# Designing an antibody Fv against a Nif11 domain-containing protein from Desulfovibrionaceae

Target sequence: MNAASMREAVKAFYDDLSREPRLRAAFEALDPSRGRTAWLRDVVGLGREFGHVFDERTFAAVSEELAGGAKPARPWWRFW

Starting Fv, with heavy (H:) and light (L:) chains each numbered sequentially: VH: EVQLVESGGGLVQPGGSLRLSCAASGFNSKYTTIHWVRQAPGKGLEWVAAINGLFEKTYYADSVKGRFTISADTSKNTAYLQMNSLRAEDTAVYYCSRSGIFRPLDVWGQGTLVTVSS VL: DIQMTQSPSSLSASVGDRVTITCRASQDISNFLAWYQQKPGKAPKLLIYSADDLESGVPSRFSGSRSGTDFTLTISSLQPEDFATYYCQQGRSSRRTFGQGTKVEIK

Computed backbone of the complex, before any changes:
Amino acid sequence: MNAASMREAVKAFYDDLSREPRLRAAFEALDPSRGRTAWLRDVVGLGREFGHVFDERTFAAVSEELAGGAKPARPWWRFW
Amino acid sequence: EVQLVESGGGLVQPGGSLRLSCAASGFNSKYTTIHWVRQAPGKGLEWVAAINGLFEKTYYADSVKGRFTISADTSKNTAYLQMNSLRAEDTAVYYCSRSGIFRPLDVWGQGTLVTVSS
Amino acid sequence: DIQMTQSPSSLSASVGDRVTITCRASQDISNFLAWYQQKPGKAPKLLIYSADDLESGVPSRFSGSRSGTDFTLTISSLQPEDFATYYCQQGRSSRRTFGQGTKVEIK
Repeated sequence: MNAASMREAVKAFYDDLSREPRLRAAFEALDPSRGRTAWLRDVVGLGREFGHVFDERTFAAVSEELAGGAKPARPWWRFW
Repeated sequence: EVQLVESGGGLVQPGGSLRLSCAASGFNSKYTTIHWVRQAPGKGLEWVAAINGLFEKTYYADSVKGRFTISADTSKNTAYLQMNSLRAEDTAVYYCSRSGIFRPLDVWGQGTLVTVSS
Repeated sequence: DIQMTQSPSSLSASVGDRVTITCRASQDISNFLAWYQQKPGKAPKLLIYSADDLESGVPSRFSGSRSGTDFTLTISSLQPEDFATYYCQQGRSSRRTFGQGTKVEIK
């Protein structure tokens, strides 16, 4: 899976997230206090379950870009 | 460039109503959470309400629940705070701010003053 | 709600002093803690996020640290422009809460 395909998958995941009650409920149930790495892995796994394939790095980067005007995300290990 | 601008503050009598606006520019508020934070004269910061742009899920401080309603129109890139049943203790400068999935309140507006007085 | 207990409420210090402000959370908040600076008549400004990450454009004399539920903001060498009130804020919960603030007076 190339980077451009994963970026589009993250955008599609956000579209699904806004429209699909089961996906929204599962996403909201994820526990951020388990640590950033574990949480991001859970998001990647949830994306795959709903037909969206992306990695942690791409999810973080696209999430910052979709917010618009935000500075590019630091490498994901710095979020800890 | 990235900016939030509050408007709608003013003088209102107790029991009255007022609607504040928070206009965003330079970013898409759909993918952020917009917050209202207030500060009474000479006092600290008090979080008031928030709305998640993607889910439109709302959250309120207990001090305002039932009286204030936060909403958003993401097509206008704007959030609103409808304030009803205003009390003297609601007198404050009201700021809007944003947060994201990985960032706290990193952009703030200039504030708009709400004065509730007889 | 998660309570943030900030201390001291105020302090006076000389230019060049090391200043330490502490904040304690009533429960585990991981590293979801931010520090803000506010000058009179101005909106708050983000200094530090994720407990110890310096926001872009913030001088390196500012730093943050965490030990469990205890968080510390340090100004290594106080400058005249650091006269302000400082707030901690937890971001663990969607219902954010602030500490009560620490006013730093330069003498």

Nothing here was measured: all structures and binding effects are computational predictions.

## Step 1: H:N28L + L:N31D

Problem: What happens when one asparagine becomes leucine and another aspartate?

Solution: The pair is predicted to be severely damaging, so the starting design remains the parent, the best design so far. H:N28 in CDR-H1 only grazes target L66 and A67 (residues without a prefix are the target's), and L:N31 in CDR-L1 has no steady contact. These sparse contacts do not explain the loss, and the variant has no reliable pose to inspect.

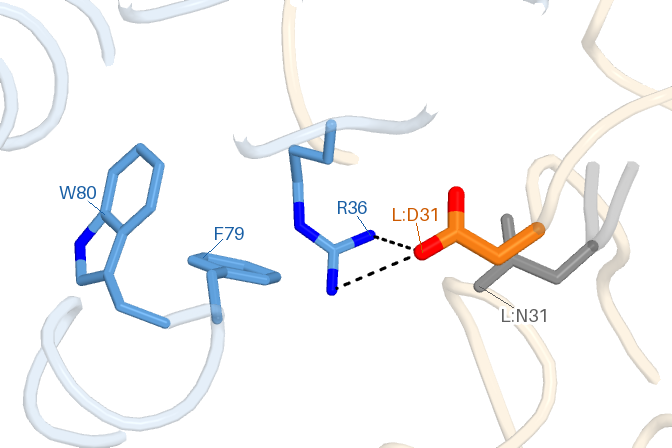
L:N31D with R36, F79 and W80; in close-ups, old side chains are gray, new ones orange and target residues blue. Here and below, any dashes link polar atoms that lie close in one sampled model; the text counts only contacts that most of the models share.

## Step 2: H:F55Y + H:E56G + L:N31Y

Problem: How do two tyrosines and a glycine affect binding?

Solution: They are predicted to improve binding, and this variant becomes the parent. In CDR-H2, H:F55 packs against L17, R24, F27 and E28 and hydrogen-bonds to R24 through the backbone. H:Y55 keeps only the R24 and E28 packing but adds a hydrogen bond to E28, whose carboxylate suits a tyrosine hydroxyl.

L:Y31 reaches R36, while H:F102 loses its packing there. Position H:56 has no steady contact before or after. Either tyrosine could help, but their effects cannot be separated.

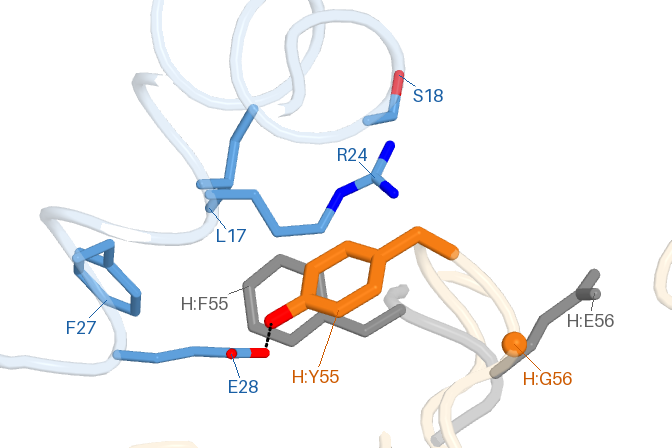
H:F55Y + H:E56G with L17, S18, R24, F27 and E28.

## Step 3: H:N28T + H:T32V + H:Y55I + L:D28P

Problem: What does a less polar set of loop residues do?

Solution: This variant is expected to be a weaker binder and is dropped. H:I55 still packs on R24 but loses E28, to which its hydrocarbon side chain cannot hydrogen-bond. That is a plausible cost, although H:F102 also loses F59 and L:P28 gives up a glancing touch on S33. The CDR-H1 mutations leave their contacts with L66 and A67 unchanged.

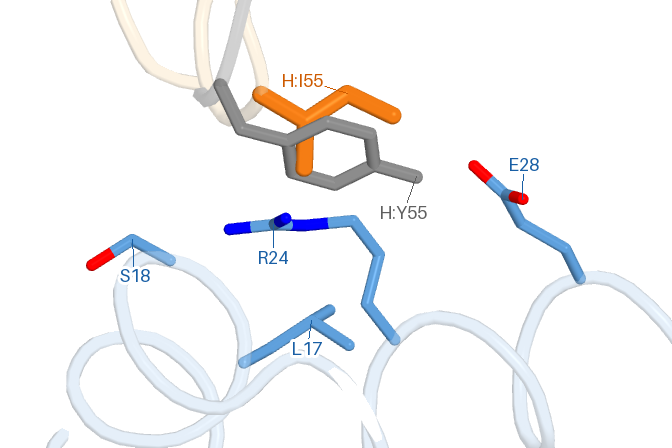
H:Y55I with L17, S18, R24 and E28.

## Step 4: H:L54H + L:S50G + L:R92K

Problem: How does the parent take a histidine, a glycine and a lysine?

Solution: The combination is predicted to impair binding, and the parent stays. H:L54 lies against Y14, L17 and S18 on a target helix, while the more polar histidine retains only Y14. In CDR-L3, lysine loses arginine's salt bridge to D31 and its packing on P32, so charge alone seems insufficient. L:S50G merely trades a faint touch on R36 for one on W80.

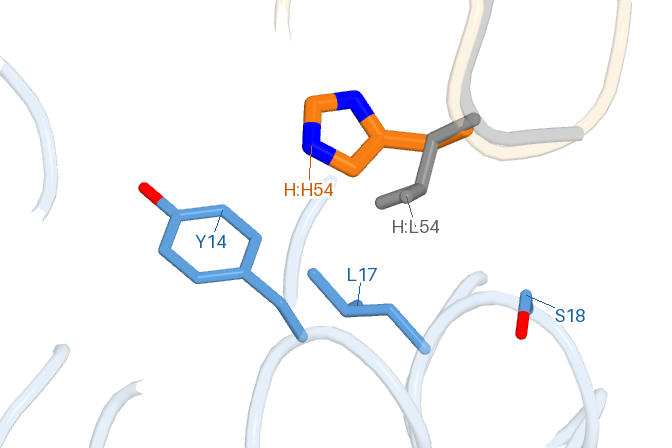
H:L54H with Y14, L17 and S18.

## Step 5: L:D53L + L:S56Y

Problem: What follows from making CDR-L2 more hydrophobic?

Solution: The pair is predicted to be tolerated, with no gain, and is not kept. Leucine cannot form the salt bridges that L:D53 makes with R36 and R74. Meanwhile, L:Y56 packs on P72, where serine only brushed K71. The changes may offset each other, or the salt bridges may contribute little.

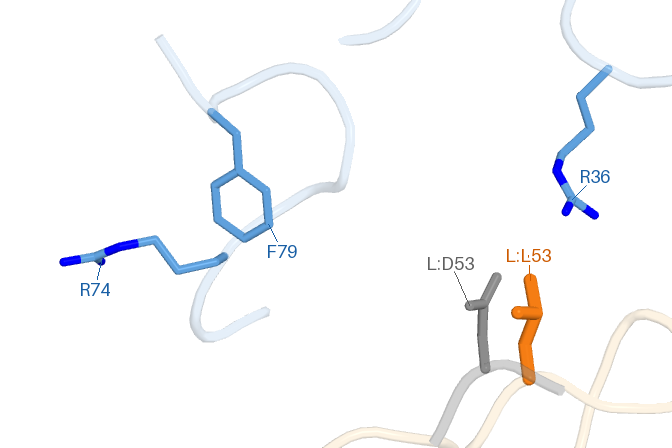
L:D53L with R36, R74 and F79.

## Step 6: H:Y55K + L:Y49V

Problem: What if two tyrosines give way to lysine and valine?

Solution: Binding is predicted to weaken sharply, so the parent stands. No dependable pose emerges. Lysine might pair with E28, but it removes the ring that packs there and brings positive charge near R24 and H:K57. The framework residue L:Y49 has no steady target contact, though an indirect effect remains possible.

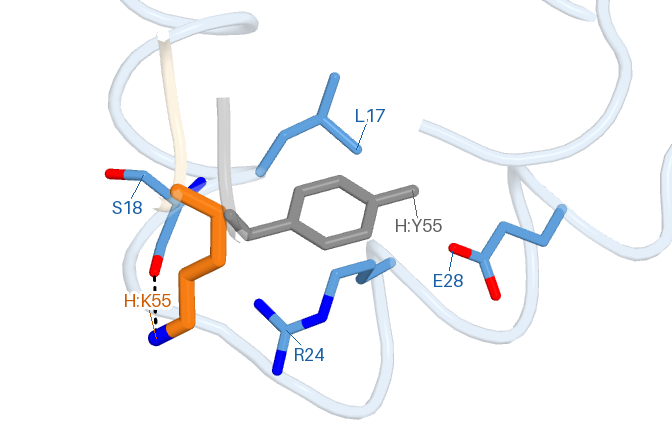
H:Y55K with L17, S18, R24 and E28.

## Step 7: H:Y31N + H:L54I + H:Y55I + L:S56Y

Problem: How does the Fv fare with isoleucines side by side in CDR-H2, plus changes in CDR-H1 and CDR-L2?

Solution: It is expected to be a much weaker binder and is discarded. The model cannot place it with confidence. The mutations replace H:Y31 on L66, H:L54 on Y14, L17 and S18, and H:Y55 on R24 and E28. Disturbing all these heavy-chain contacts together is a likelier cause than L:S56Y, which was part of a neutral pair in step 5.

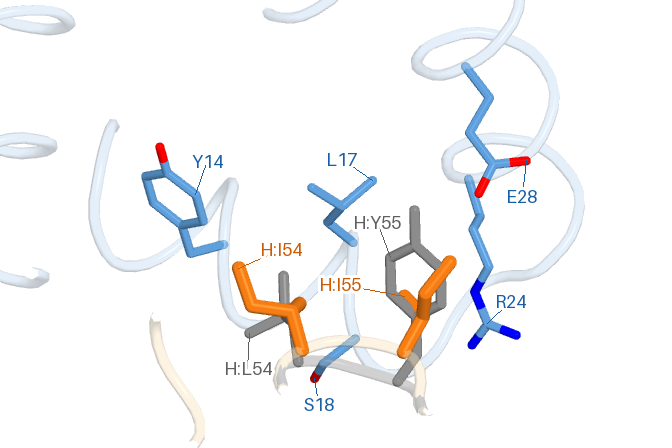
H:L54I + H:Y55I, laid onto the parent's pose, with Y14, L17, S18, R24 and E28.

## Step 8: H:F27L + H:Y55D + H:R98Y + L:S56R

Problem: What comes of redistributing rings and charges?

Solution: The set is predicted to be highly damaging and is not kept. Its pose is uncertain, so only the parent's contacts offer clues. Aspartate at H:55 would put negative charge near E28. H:R98Y removes the CDR-H3 arginine that hydrogen-bonds to the backbone of A67 and G68, at the end of a helix. H:F27 only skims those residues, as L:S56 does K71.

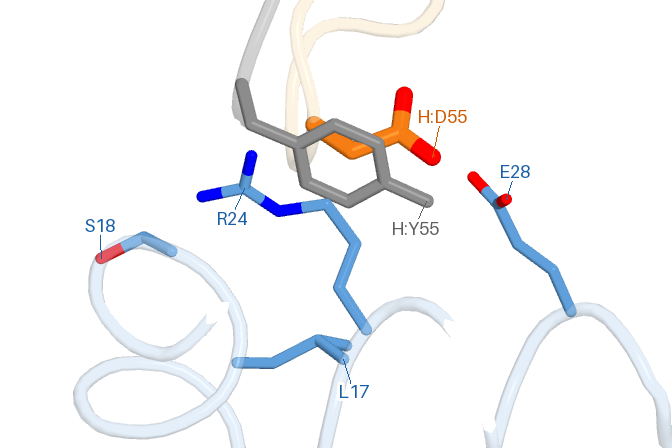
H:Y55D, laid onto the parent's pose, with L17, S18, R24 and E28.

## Step 9: H:Y55F + L:D53E + L:R92Y

Problem: What happens when phenylalanine returns alongside two light-chain mutations?

Solution: Together they are predicted to weaken binding, leaving the parent in place. The pose shifts, and H:F55 packs on L17, R24 and F27 but loses the hydrogen bond to E28. Neither L:E53 nor L:Y92 holds a steady contact, so the salt bridges from those positions to R36, R74 and D31 disappear. The missing hydroxyl is thus only one possible cause.

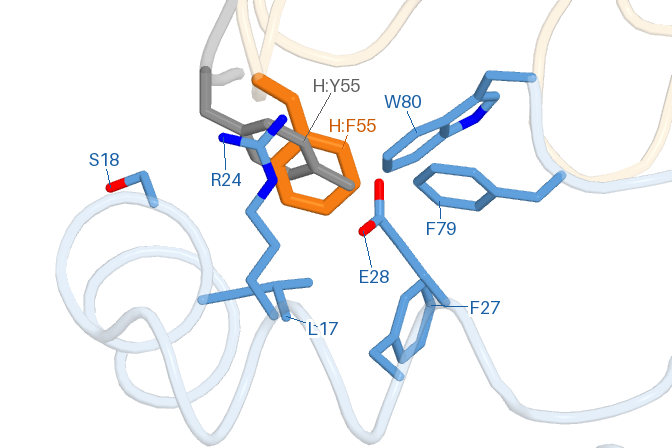
H:Y55F with L17, S18, R24, F27, E28, F79 and W80.

## Step 10: L:F32Y + L:S50G

Problem: Does adding a hydroxyl in CDR-L1 and removing one in CDR-L2 matter?

Solution: Predicted binding is essentially unchanged, and the parent is retained. L:Y32 packs on P32 as phenylalanine does and adds a hydrogen bond to its backbone, while L:G50 loses a slight touch on R36. The new bond may only repay the cost of taking a hydroxyl out of water.

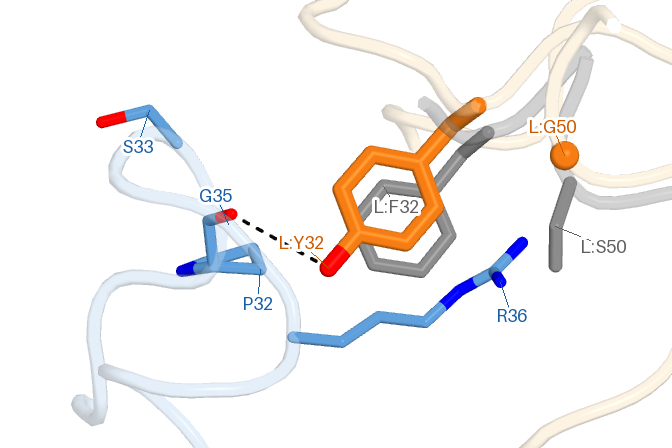
L:F32Y + L:S50G with P32, S33, G35 and R36.

## Step 11: H:Y55T + L:D53F + L:L54N + L:S56E

Problem: What does threonine at H:55 do alongside a rewritten CDR-L2?

Solution: The variant is predicted to impair binding severely and is set aside. H:T55 still packs on R24 and E28, but the hydrogen bond to E28 is gone, as is the salt bridge from H:K57. L:F53 packs on R78 instead of pairing with R36 and R74. L:N54 and L:E56 barely reach R74, which now lies close to the like-charged H:R103. Poorer electrostatics on both chains may explain the drop.

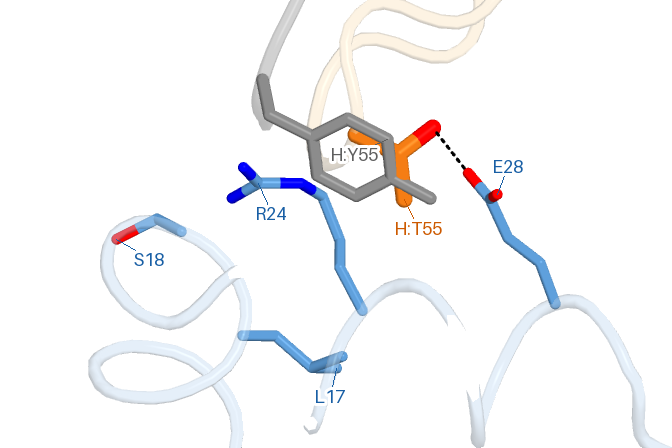
H:Y55T with L17, S18, R24 and E28.

## Step 12: L:Y49I + L:L54V

Problem: What is the effect of smaller, branched side chains in and beside CDR-L2?

Solution: The pair is predicted to be advantageous and becomes the new parent. Neither position touches the target steadily, before or after. The pose shifts, with L:F32 gaining packing on S33 and L:R92 losing it on P32. These contacts do not explain the gain, which may come indirectly from how the light chain sits.

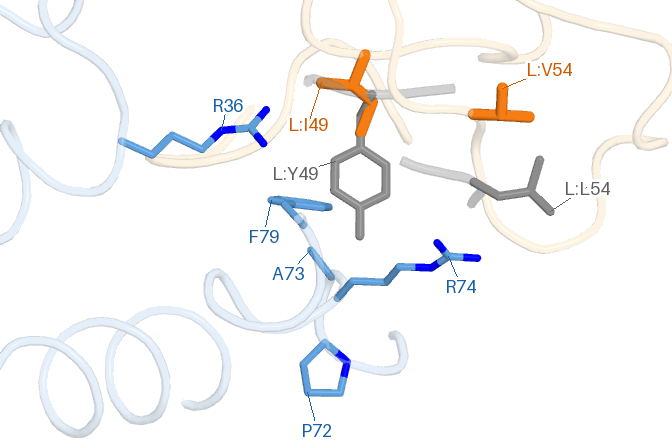
L:Y49I + L:L54V with R36, P72, A73, R74 and F79.

## Step 13: H:I101W + L:S50L

Problem: How do larger hydrophobic residues fare in CDR-H3 and CDR-L2?

Solution: The result is expected to be a weaker binder, so the parent stays. H:I101 packs against an aromatic cluster of F27, W39 and F59. Tryptophan keeps F27 and W39 but loses F59 as the pose shifts, suggesting that its broad ring fits less well. L:L50 gains packing on W80, where serine had no steady partner.

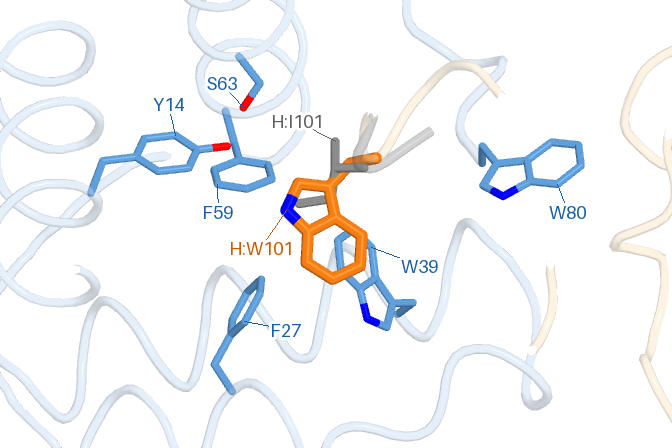
H:I101W with Y14, F27, W39, F59, S63 and W80.

## Step 14: H:I101W + L:R92K

Problem: What does the same tryptophan do when paired with a CDR-L3 lysine?

Solution: This pairing is predicted to impair binding and is dropped. H:W101 now hydrogen-bonds to Y14, yet again loses F59. L:R92 only grazes D31, P32 and S33 in this parent. The lysine replacing it packs on S33, while L:S30 loses that contact.

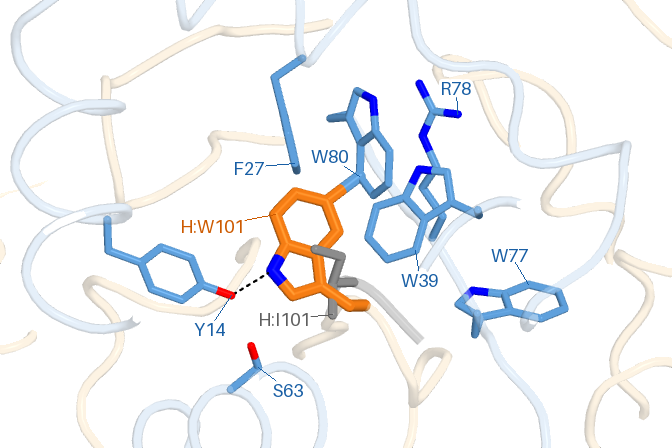
H:I101W with Y14, F27, W39, S63, W77, R78 and W80.

## Step 15: H:G100T + H:I101W + L:S50L

Problem: What if a neighboring threonine joins the mutations of step 13?

Solution: Binding is predicted to be weaker than the parent's, and none of the mutations is kept. H:T100 brushes E64 and A67, unlike glycine, and L:L50 barely meets R36. H:W101 bonds to Y14 and still misses F59. That loss recurs in every tryptophan variant, making H:I101W the leading suspect, although it is never tested alone.

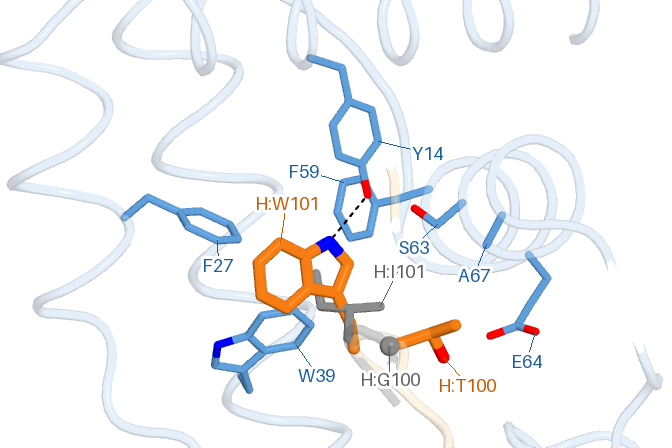
H:G100T + H:I101W with Y14, F27, W39, F59, S63, E64 and A67.

## Step 16: L:S30E + L:S50F

Problem: What happens when two light-chain serines grow into glutamate and phenylalanine?

Solution: The mutations are predicted to be damaging, and the parent is unchanged. L:S30 packs on S33, whereas glutamate only skims P32, S33 and G35. L:F50 finds F79, but the pose shifts and L:F32 loses P32 and S33. The larger side chains may be displacing CDR-L1 from this patch.

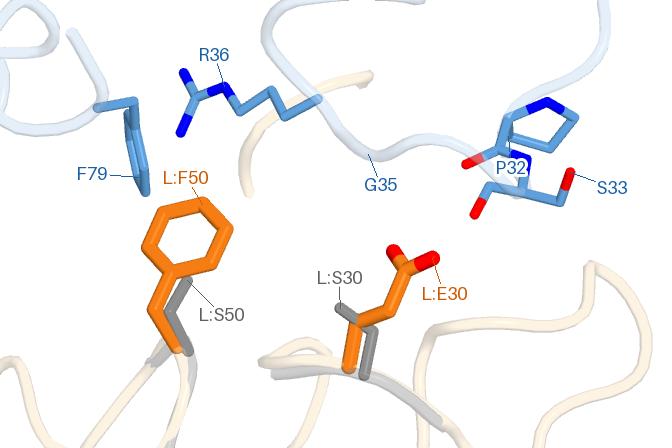
L:S30E + L:S50F, with the parent laid onto the new pose, beside P32, S33, G35, R36 and F79.

## Step 17: H:G100T + H:R103L + L:F32L + L:D53E

Problem: How do two CDR-H3 mutations combine with a leucine and a glutamate in the light chain?

Solution: They are predicted to strengthen binding and are carried forward. L:D53 has no steady contact in this parent, but the longer glutamate forms salt bridges with R36 and R74 and packs on R74. It does not do so in step 9, so its value probably depends on context.

H:R103 also lacks a steady partner. Leucine there brushes A70, K71 and P72 and removes positive charge near a basic loop. H:T100 grazes A67, L:L32 keeps P32 but loses S33, and H:Y55 gains L17. Better charge matching is a plausible explanation, though no mutation is isolated.

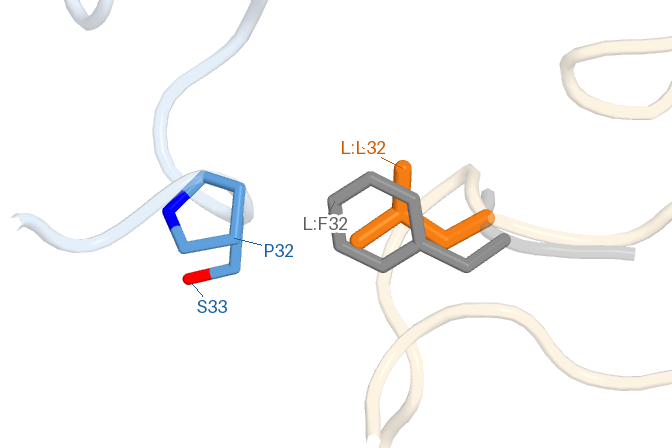
L:F32L with P32 and S33.

## The resulting Fv

The step 17 design is the best overall. It is expected to be a much stronger binder than the start, and its interface is modelled with confidence. It carries H:F55Y + H:E56G + H:G100T + H:R103L + L:N31Y + L:F32L + L:Y49I + L:D53E + L:L54V.

Final sequence: VH: EVQLVESGGGLVQPGGSLRLSCAASGFNSKYTTIHWVRQAPGKGLEWVAAINGLYGKTYYADSVKGRFTISADTSKNTAYLQMNSLRAEDTAVYYCSRSTIFLPLDVWGQGTLVTVSS VL: DIQMTQSPSSLSASVGDRVTITCRASQDISYLLAWYQQKPGKAPKLLIISADEVESGVPSRFSGSRSGTDFTLTISSLQPEDFATYYCQQGRSSRRTFGQGTKVEIK

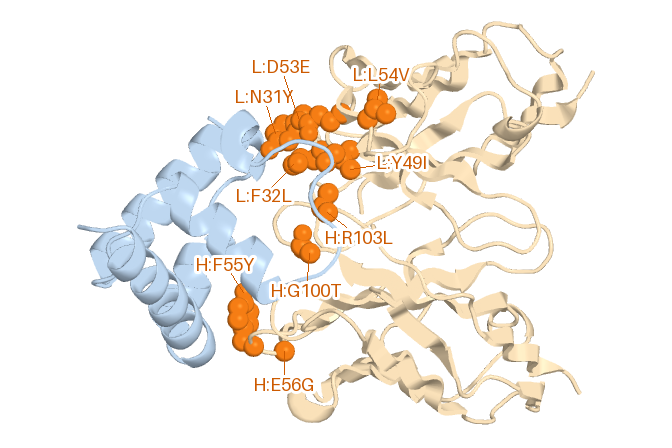
The final complex, with the target pale blue, the binder pale orange and side chains that differ from the start as orange spheres.

## What this target wants from a binder

The predictions favor hydrophobic heavy-chain residues against the target's helices: H:I101 on W39, F59 and S63, H:F102 on L40, A60 and W76, and H:L54 on Y14, L17 and S18. Tyrosine is preferred at H:55, where it packs on L17 and R24 and hydrogen-bonds to E28 alongside the H:K57 salt bridge. H:Y31 covers Y14, L66 and A67, while H:N28 and H:R98 hydrogen-bond to the backbone of A67 and G68, respectively.

On the light chain, the models favor matched charges, with L:E53 facing R36 and R74 and L:R92 facing D31. Small polar residues suit L:30 and L:50, which hydrogen-bond to the S33 backbone and to R36. L:Y31 bonds to the backbone of P32 and R36, and L:32 accepts leucine or an aromatic ring against P32.

The predictions argue against replacing H:Y55, H:L54 or L:R92, putting tryptophan at H:101, or adding bulk at L:50. Each warning comes from combined mutations, so it is a trend rather than an isolated effect.